# Shaping a minibinder for a metal-sulfur cluster assembly factor

An isoleucine sits on a loop of the target, a metal-sulfur cluster assembly factor, placing a greasy side chain right beside a charged glutamate. A helical, 92-residue minibinder is modelled across this loop and a neighboring hydrophobic helix.

Target sequence: MPTKEEVTNVLKQVKDPEIGMDIITLNLVYEVRVENGSVYIRMTFTTPFCPYGPALVDDMKKRVRALEGVSDVNVEVVFDPPWQPSEELRVMFGIGVR

Starting binder: DPEKEFEKMSIEELEYYKEKYKKRAFKLMKKGDKKSVIKGLINFINMMLMQRVIVKKYAELGEDPKTVKHAFHFVRIFIEMALERLKNVLNQ

Predicted complex (target, then binder):
């Protein structure tokens, strides 16, 4: 019913409250799985000391749960692998390029 | 001082224009030529200045001081990194 693409599009609207950019652009989302009405998201934060963690996860769950056909949303926060900026951000700052 | 102009805007207006600056910045960076990179960095810096004003407004509304401090720290780092990149590009 809900698709992986639909969930990902919703996640593009979820912003990291410290940086103010969406969690997809920041490369915070590692995995999205959708099985029937159950959505699983594995993600990280830019730092393990993020005070916004619970609020960010709650915002994600609220938005994904609003999609038609979603019955359950599970978010797992991990720090392995450690967060790395997206290719887009690395290009912006001129770090780690070719 | 573009930040003074941003301070006159509501949080909703700032979020709207911040998203537009973000999209422009990354689009320009993809072009890769010197002129586009300079413009892209300027758009990115303006985006981050808008975020700084948003954080200031949330602080005035009573947002947790520890949260506000961390947000200002990240905004500062991103602005400094973009300014350093801009300096390097201009000196090429």
């Amino acid at each position: 019913m809900p698709t992986k693409e639909e969930v990902t599009n919703v996640l593009k609207q979820v912003k990291d409250p410290e940086i103010g950019m969406d969690i997809i652009t920041l490369n915070l989302v590692y995995e999205v799985r959708v099985e029937n009405g159950s959505v699983y998201i594995r993600m990280t934060f830019t730092t393990p000391f993020c005070p916004y963690g619970p609020a960010l996860v709650d915002d994600m769950k609220k938005r994904v749960r609003a999609l038609e056909g979603v019955s359950d949303v599970n978010v797992e926060v991990v720090f392995d692998p450690p967060w790395q900026p997206s290719e887009e951000l690395r290009v912006m700052f001129g770090i780690g390029v070719r | 001082d573009p930040e003074k102009e941003f301070e006159k805007m509501s949080i909703e207006e700032l979020e709207y224009y911040k998203e537009k600056y973000k999209k422009r910045a990354f689009k320009l960076m993809k072009k890769g030529d010197k002129k586009s990179v300079i413009k892209g960095l300027i758009n990115f810096i303006n985006m981050m200045l808008m975020q700084r004003v948003i954080v200031k407004k949330y602080a005035e509304l009573g947002e947790d001081p520890k949260t506000v401090k961390h947000a200002f720290h990240f905004v500062r780092i991103f602005i400094e990194m973009a300014l350093e990149r801009l300096k390097n590009v201009l000196n090429q």

All structures and outcomes here are computed, and none has been checked by experiment. Each variant makes one swap in the parent sequence, meaning the best design so far, and only improvements are carried forward.

## The hydrophobic center and its borders

Binder Phe78, on helix 4, rests against target Ile19, Met21 and Phe93. Does F78R damage predicted binding?

It does; predicted binding suffers. The variant cannot be placed reliably, so its contacts are unknown. Arginine probably pays a penalty for bringing a charge among nonpolar side chains.

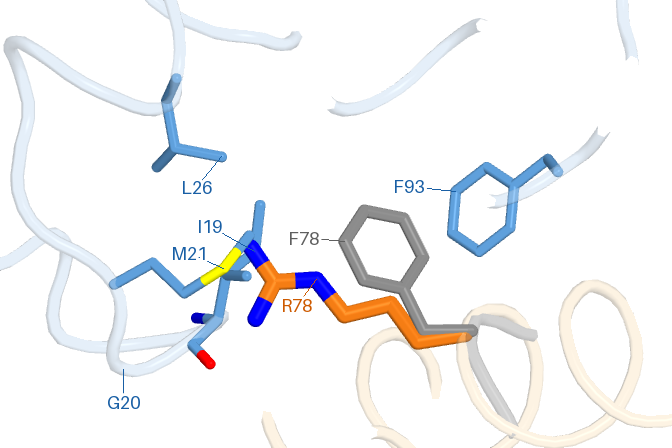
F78R laid onto the parent's pose, with the old side chain gray, the new one orange, and target Ile19, Gly20, Met21, Leu26 and Phe93 blue. Throughout, dashed lines are the polar contacts of just the one model drawn; the text follows the consensus of the predictions, so the two can differ.

Binder Phe44, on helix 3, nestles among target Met21, Leu89, Met92 and Phe93. Is predicted binding better after F44I, or not?

It is worse, and no dependable binding arrangement emerges. Isoleucine is hydrophobic too, but it is shorter and branches near the backbone, so it may not reach across this patch.

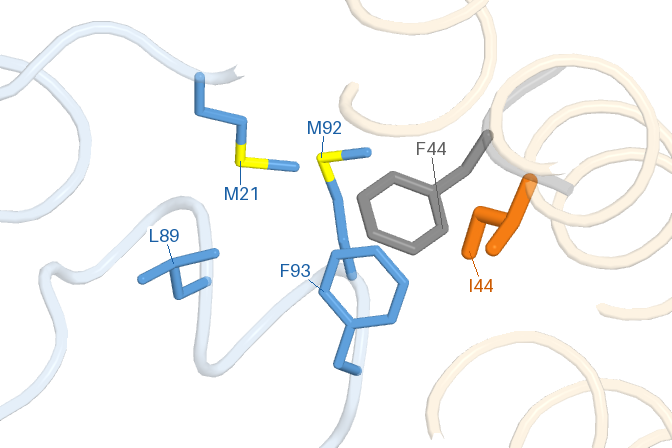
F44I beside target Met21, Leu89, Met92 and Phe93.

Binder Ala71, on helix 4, lies against target Glu18. Does A71R outperform the parent sequence in modelled binding?

No, it underperforms, and its placement is uncertain. Although arginine could in principle pair with the glutamate, this close approach may leave room only for a small side chain.

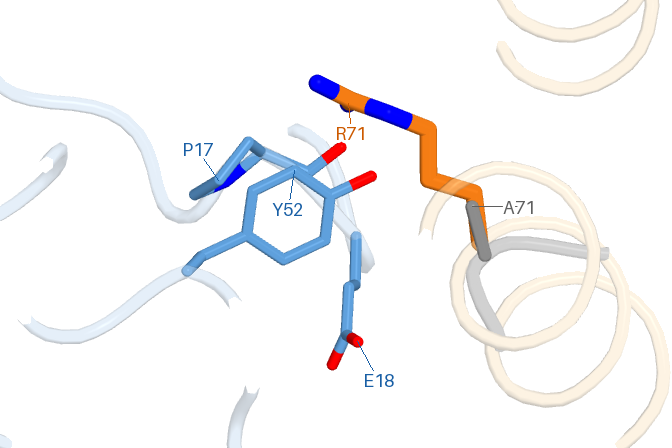
A71R laid onto the parent's pose, near target Pro17, Glu18 and Tyr52.

Binder Met29, on helix 2, touches target Val91 and Met92. Is predicted binding up, down or flat with M29H?

Flat, so methionine stays. Histidine meets the same residues, while binder Phe26 loses its contact with target Met21. Position 29 seems to tolerate a more polar side chain.

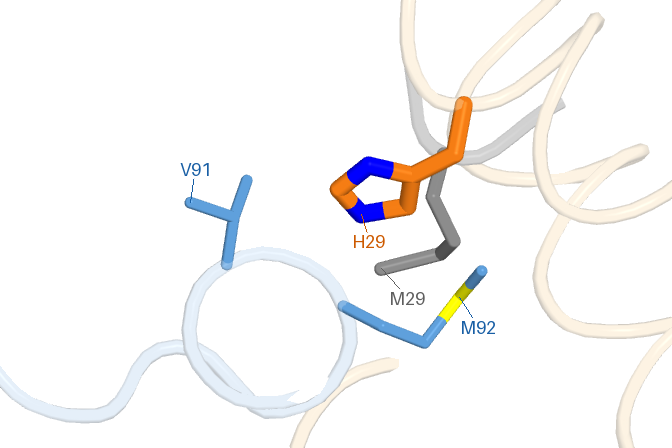
M29H beside target Val91 and Met92.

Binder Ala82, on helix 4, only grazes target Phe93. If a swap must improve predicted binding to be kept, does A82F qualify?

It doesn't; predicted binding goes down. The modelled complex is too uncertain to read, but an added ring could crowd the binder residues already surrounding target Phe93.

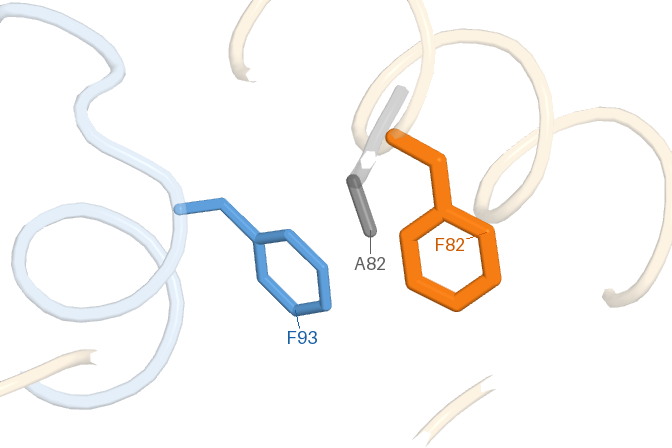
A82F beside target Phe93.

F78Y adds a hydroxyl to the binder ring that meets target Ile19, Met21 and Phe93. Does it harm modelled binding?

It does; the variant fares worse and has no trustworthy placement. Keeping the ring is not enough, perhaps because the hydroxyl lacks space or a hydrogen-bond partner in these greasy surroundings.

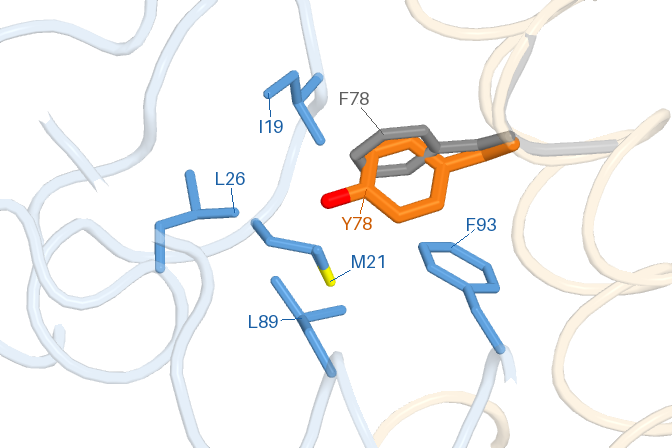
F78Y laid onto the parent's pose, among target Ile19, Met21, Leu26, Leu89 and Phe93.

F78L instead offers target Ile19, Met21 and Phe93 a smaller hydrocarbon in place of that ring. Is predicted binding better, or not?

Not better; it is about unchanged, and Phe78 stays. The binder sits differently, with Leu78 against target Ile19 and Trp83. Nonpolar character may matter more here than aromaticity, though the shift complicates the comparison.

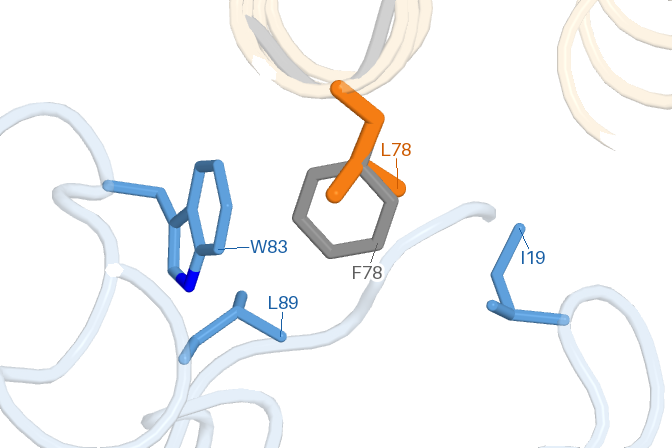
F78L with the parent laid onto the new pose, near target Ile19, Trp83 and Leu89.

F44M puts a flexible chain where the binder's ring meets target Met21, Leu89, Met92 and Phe93. Is this variant expected to outperform the parent sequence at binding?

No, they perform alike, and Phe44 stays. Long, unbranched methionine may mimic the ring's reach better than isoleucine does, but the variant's position is too uncertain to confirm this.

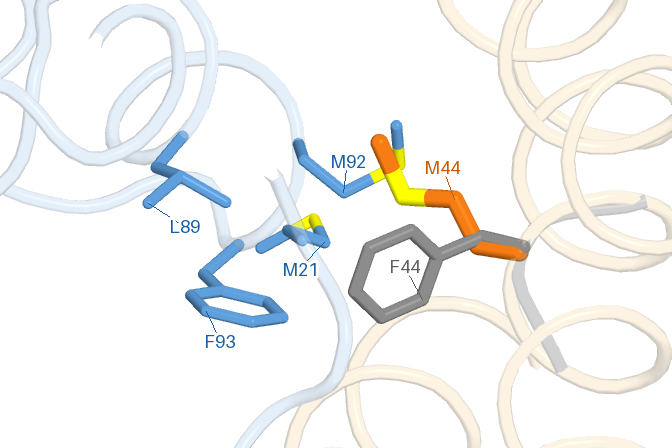
F44M laid onto the parent's pose, among target Met21, Leu89, Met92 and Phe93.

## Along helix 4 and out to the periphery

Binder Phe74, on helix 4, leans on target Ile19. Does F74H send predicted binding up, send it down or leave it flat?

Down. The complex is poorly defined, so no new contacts explain the result. Histidine may give up hydrophobic contact while its rigid ring holds the polar atoms in unhelpful places.

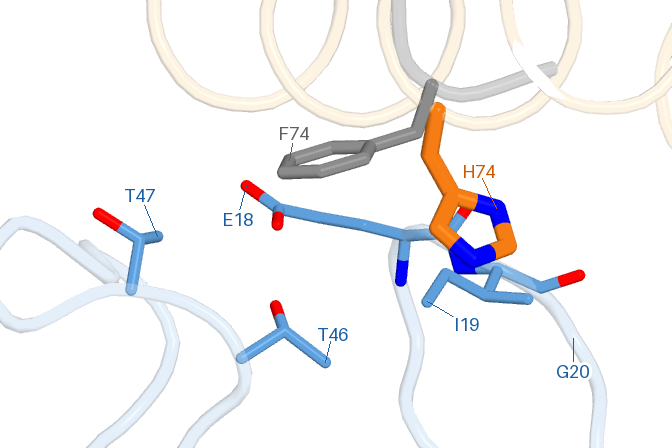
F74H laid onto the parent's pose, near target Glu18, Ile19, Gly20, Thr46 and Thr47.

Binder His70, on helix 4, brushes target Glu18, Phe49 and Pro51. Does H70K qualify as a gain in predicted binding?

It doesn't; the outcome is flat, and histidine stays. Lysine's contacts cannot be read with confidence. If its positive charge attracts target Glu18, that brings no evident net benefit.

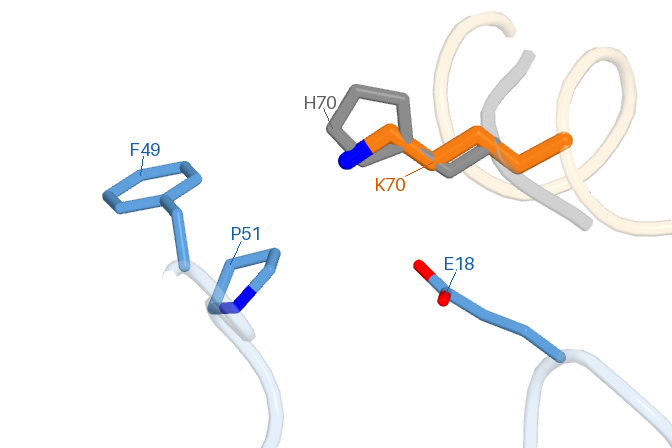
H70K beside target Glu18, Phe49 and Pro51.

Binder Met81, on helix 4, presses against target Phe93. Does M81Y damage computed binding?

It does; computed binding suffers, and the docking becomes uncertain. A pliable methionine can mold itself around the target's ring, whereas the broad, stiff tyrosine may not fit.

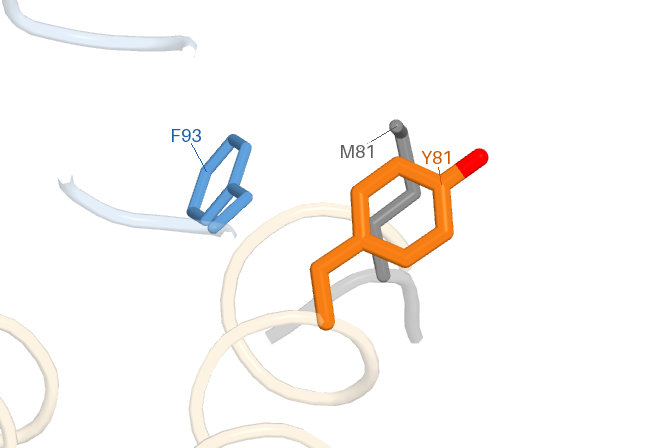
M81Y beside target Phe93.

F78D introduces a short acid where the binder's ring contacts target Ile19, Met21 and Phe93. Is predicted binding better, or not?

It is worse, with no reliable geometry. Aspartate probably leaves a gap and resists being stripped of water. Charges of both signs have now fared poorly here, consistent with a need for nonpolar packing.

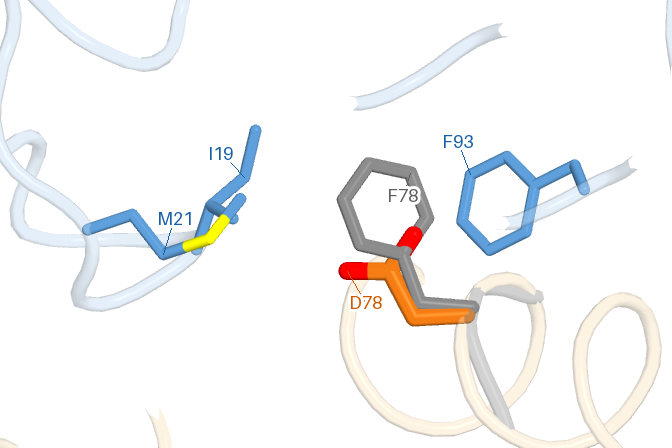
F78D laid onto the parent's pose, among target Ile19, Met21 and Phe93.

Binder Glu12, on helix 2, makes no consistent contact with the target. Does E12D outperform the parent sequence in predicted binding?

No, they perform alike, so glutamate remains. Aspartate finds no lasting partner either. Shortening a side chain outside the interface while preserving its charge presumably changes little.

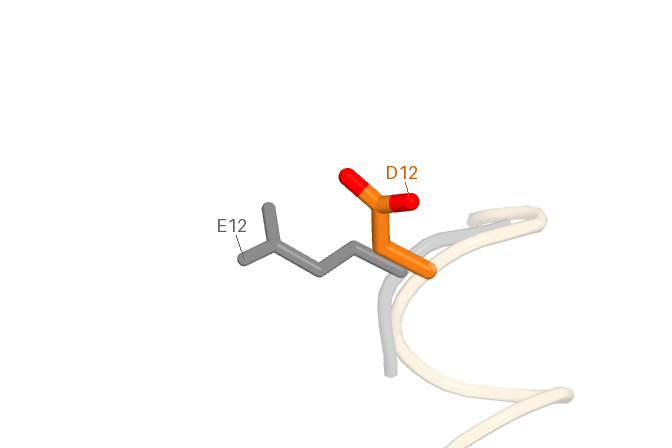
E12D, with no target residue close enough to be drawn.

## Facing the Glu18 loop and the Phe93 helix

F74Q replaces the binder ring that leans on target Ile19 with a neutral amide. Is predicted binding up, down or flat?

Up, by a large margin, and this variant becomes the parent sequence. Gln74 itself only skims target Glu18, Ile19 and Thr46. However, binder Gln51 on helix 3 gains hydrogen bonds to the backbone of target Pro17 and Glu18, and now rests against Glu18 too.

The benefit may therefore be indirect. A slim, flexible, polar side chain could let the target loop settle against Gln51 in a way that neither phenylalanine nor histidine allows.

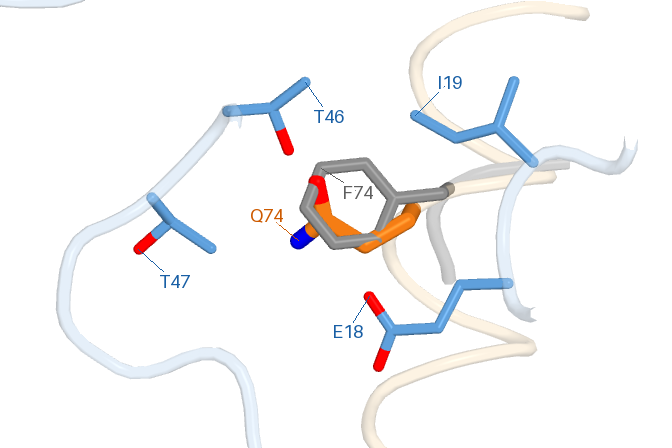
F74Q beside target Glu18, Ile19, Thr46 and Thr47.

Binder Arg85, on helix 4, hydrogen-bonds to the backbone of target Val91 and lies along Phe93 and Gly94. With better predicted binding as the requirement, does R85T qualify?

It doesn't; predicted binding falls sharply, and the binder has no clear placement. Threonine is probably too short to replace arginine at the end of this target helix, where exposed backbone carbonyls would welcome a positively charged donor.

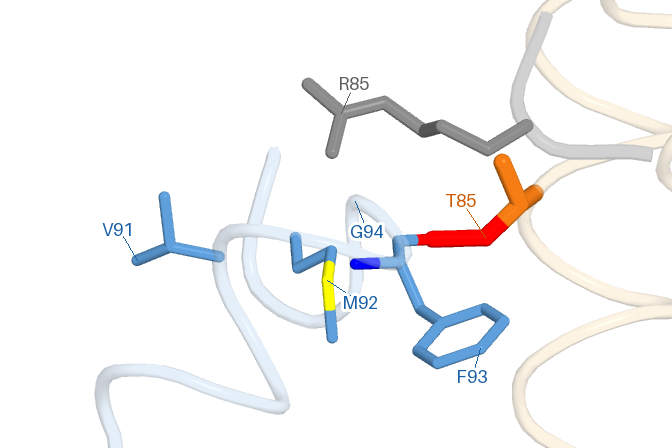
R85T beside target Val91, Met92, Phe93 and Gly94.

Binder Met48, on helix 3, makes only glancing contact with target Ile19. Does M48Y harm modelled binding?

It does, severely. Tyr48 still hardly reaches Ile19, and the binder adopts a different pose. The bulky ring may disturb neighboring side chains, so light contact with the target need not mean spare room.

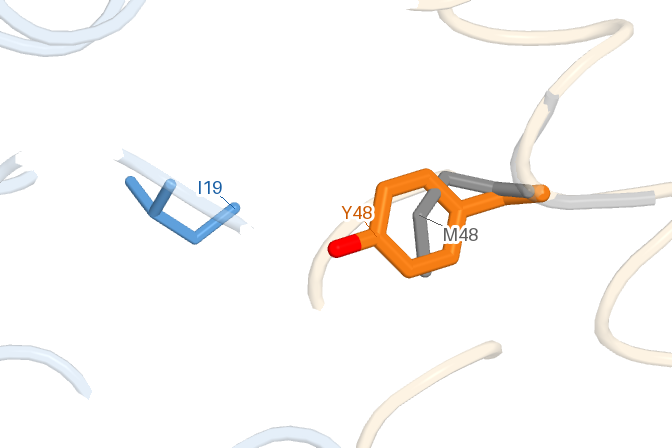
M48Y with the parent laid onto the new pose, near target Ile19.

F44L puts leucine in place of the binder ring that spans target Met21, Leu89, Met92 and Phe93. Is predicted binding better, or not?

It is far worse, and the new contacts cannot be assigned. Both branched replacements have lost ground against their parents while methionine has held level, which suggests that reach and shape matter here alongside hydrophobicity.

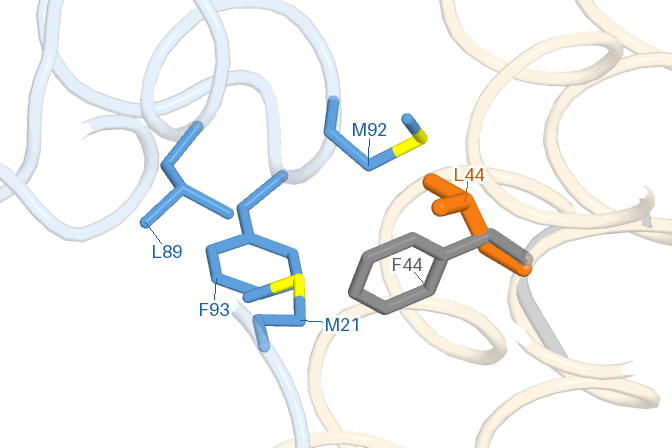
F44L laid onto the parent's pose, among target Met21, Leu89, Met92 and Phe93.

## The loops bearing Tyr52 and Glu18

In the parent sequence, binder Thr67 on helix 4 contacts target Pro51 and Tyr52. Does T67K outperform that parent in predicted binding?

Yes, it outperforms, and F74Q+T67K becomes the parent sequence. Lys67 keeps the same partners, while Glu63, in a binder loop, gains a hydrogen bond to target Tyr52. Lysine's long hydrocarbon stem may suit the target's rings, and its charge may help orient Glu63.

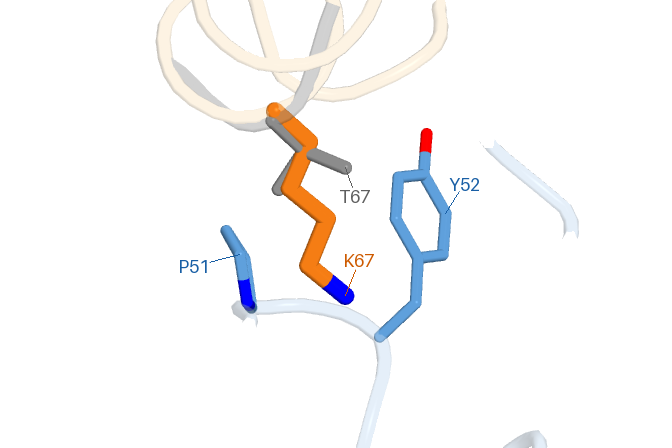
T67K beside target Pro51 and Tyr52.

Binder Gln74 now sits against target Glu18, and Q74E turns its amide into an acid of similar shape. Is predicted binding up, down or flat?

Down, steeply, so glutamine stays. No dependable structure shows the cause, but repulsion from target Glu18, and possibly nearby Asp16, is a likely explanation.

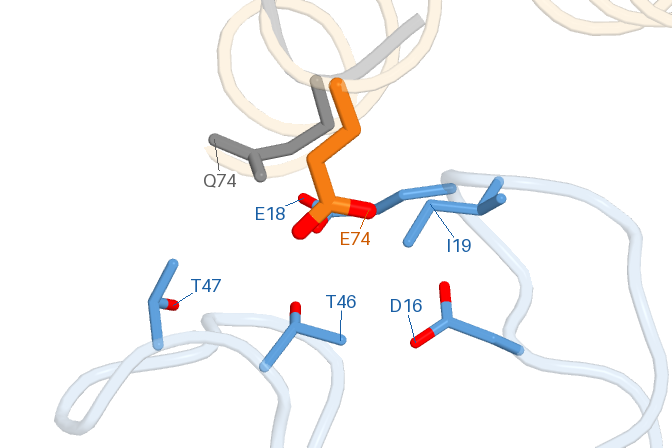
Q74E laid onto the parent's pose, near target Asp16, Glu18, Ile19, Thr46 and Thr47.

## The interface as a whole

The best design of the series carries F74Q+T67K and is predicted to bind far better than the start, with a confidently modelled interface.

Final binder: DPEKEFEKMSIEELEYYKEKYKKRAFKLMKKGDKKSVIKGLINFINMMLMQRVIVKKYAELGEDPKKVKHAFHQVRIFIEMALERLKNVLNQ

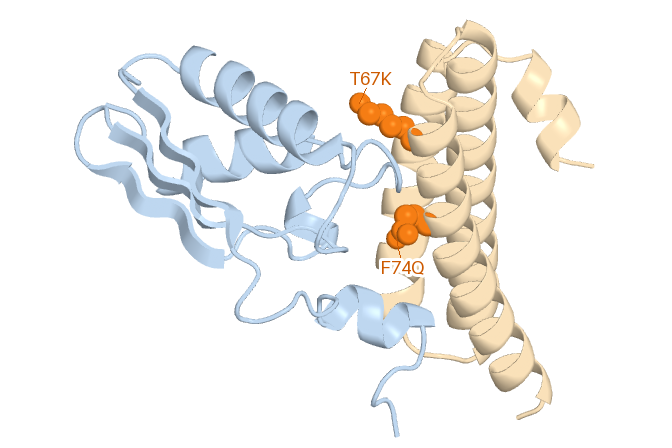
The final complex, with the target pale blue, the binder pale orange and the side chains changed by F74Q+T67K as orange spheres.

The predictions favor a hydrophobic center over target Ile19, Met21, Leu89, Met92 and Phe93. Binder position 44 suits phenylalanine, with methionine comparable but structurally uncertain. Position 78 needs a nonpolar side chain, either phenylalanine or, in a different pose, leucine. Binder Phe26, Leu41 and Met47 also cover this surface, though their importance is untested.

Around that center, the predictions favor well-placed polar residues on the binder: neutral Gln74 beside the acidic loop, Gln51 bonding to that loop's backbone, long Arg85 reaching the backbone of target Val91, and Lys67 with Glu63 at target Tyr52. Modelled salt bridges, also untested, join binder Glu15 to target Lys15 and binder Lys22 to target Asp22.

The binder changes they disfavor are a charge or hydroxyl at 78, leucine or isoleucine at 44, an acid or ring at 74, shortening to threonine at 85, and added bulk at 48, 71, 81 or 82.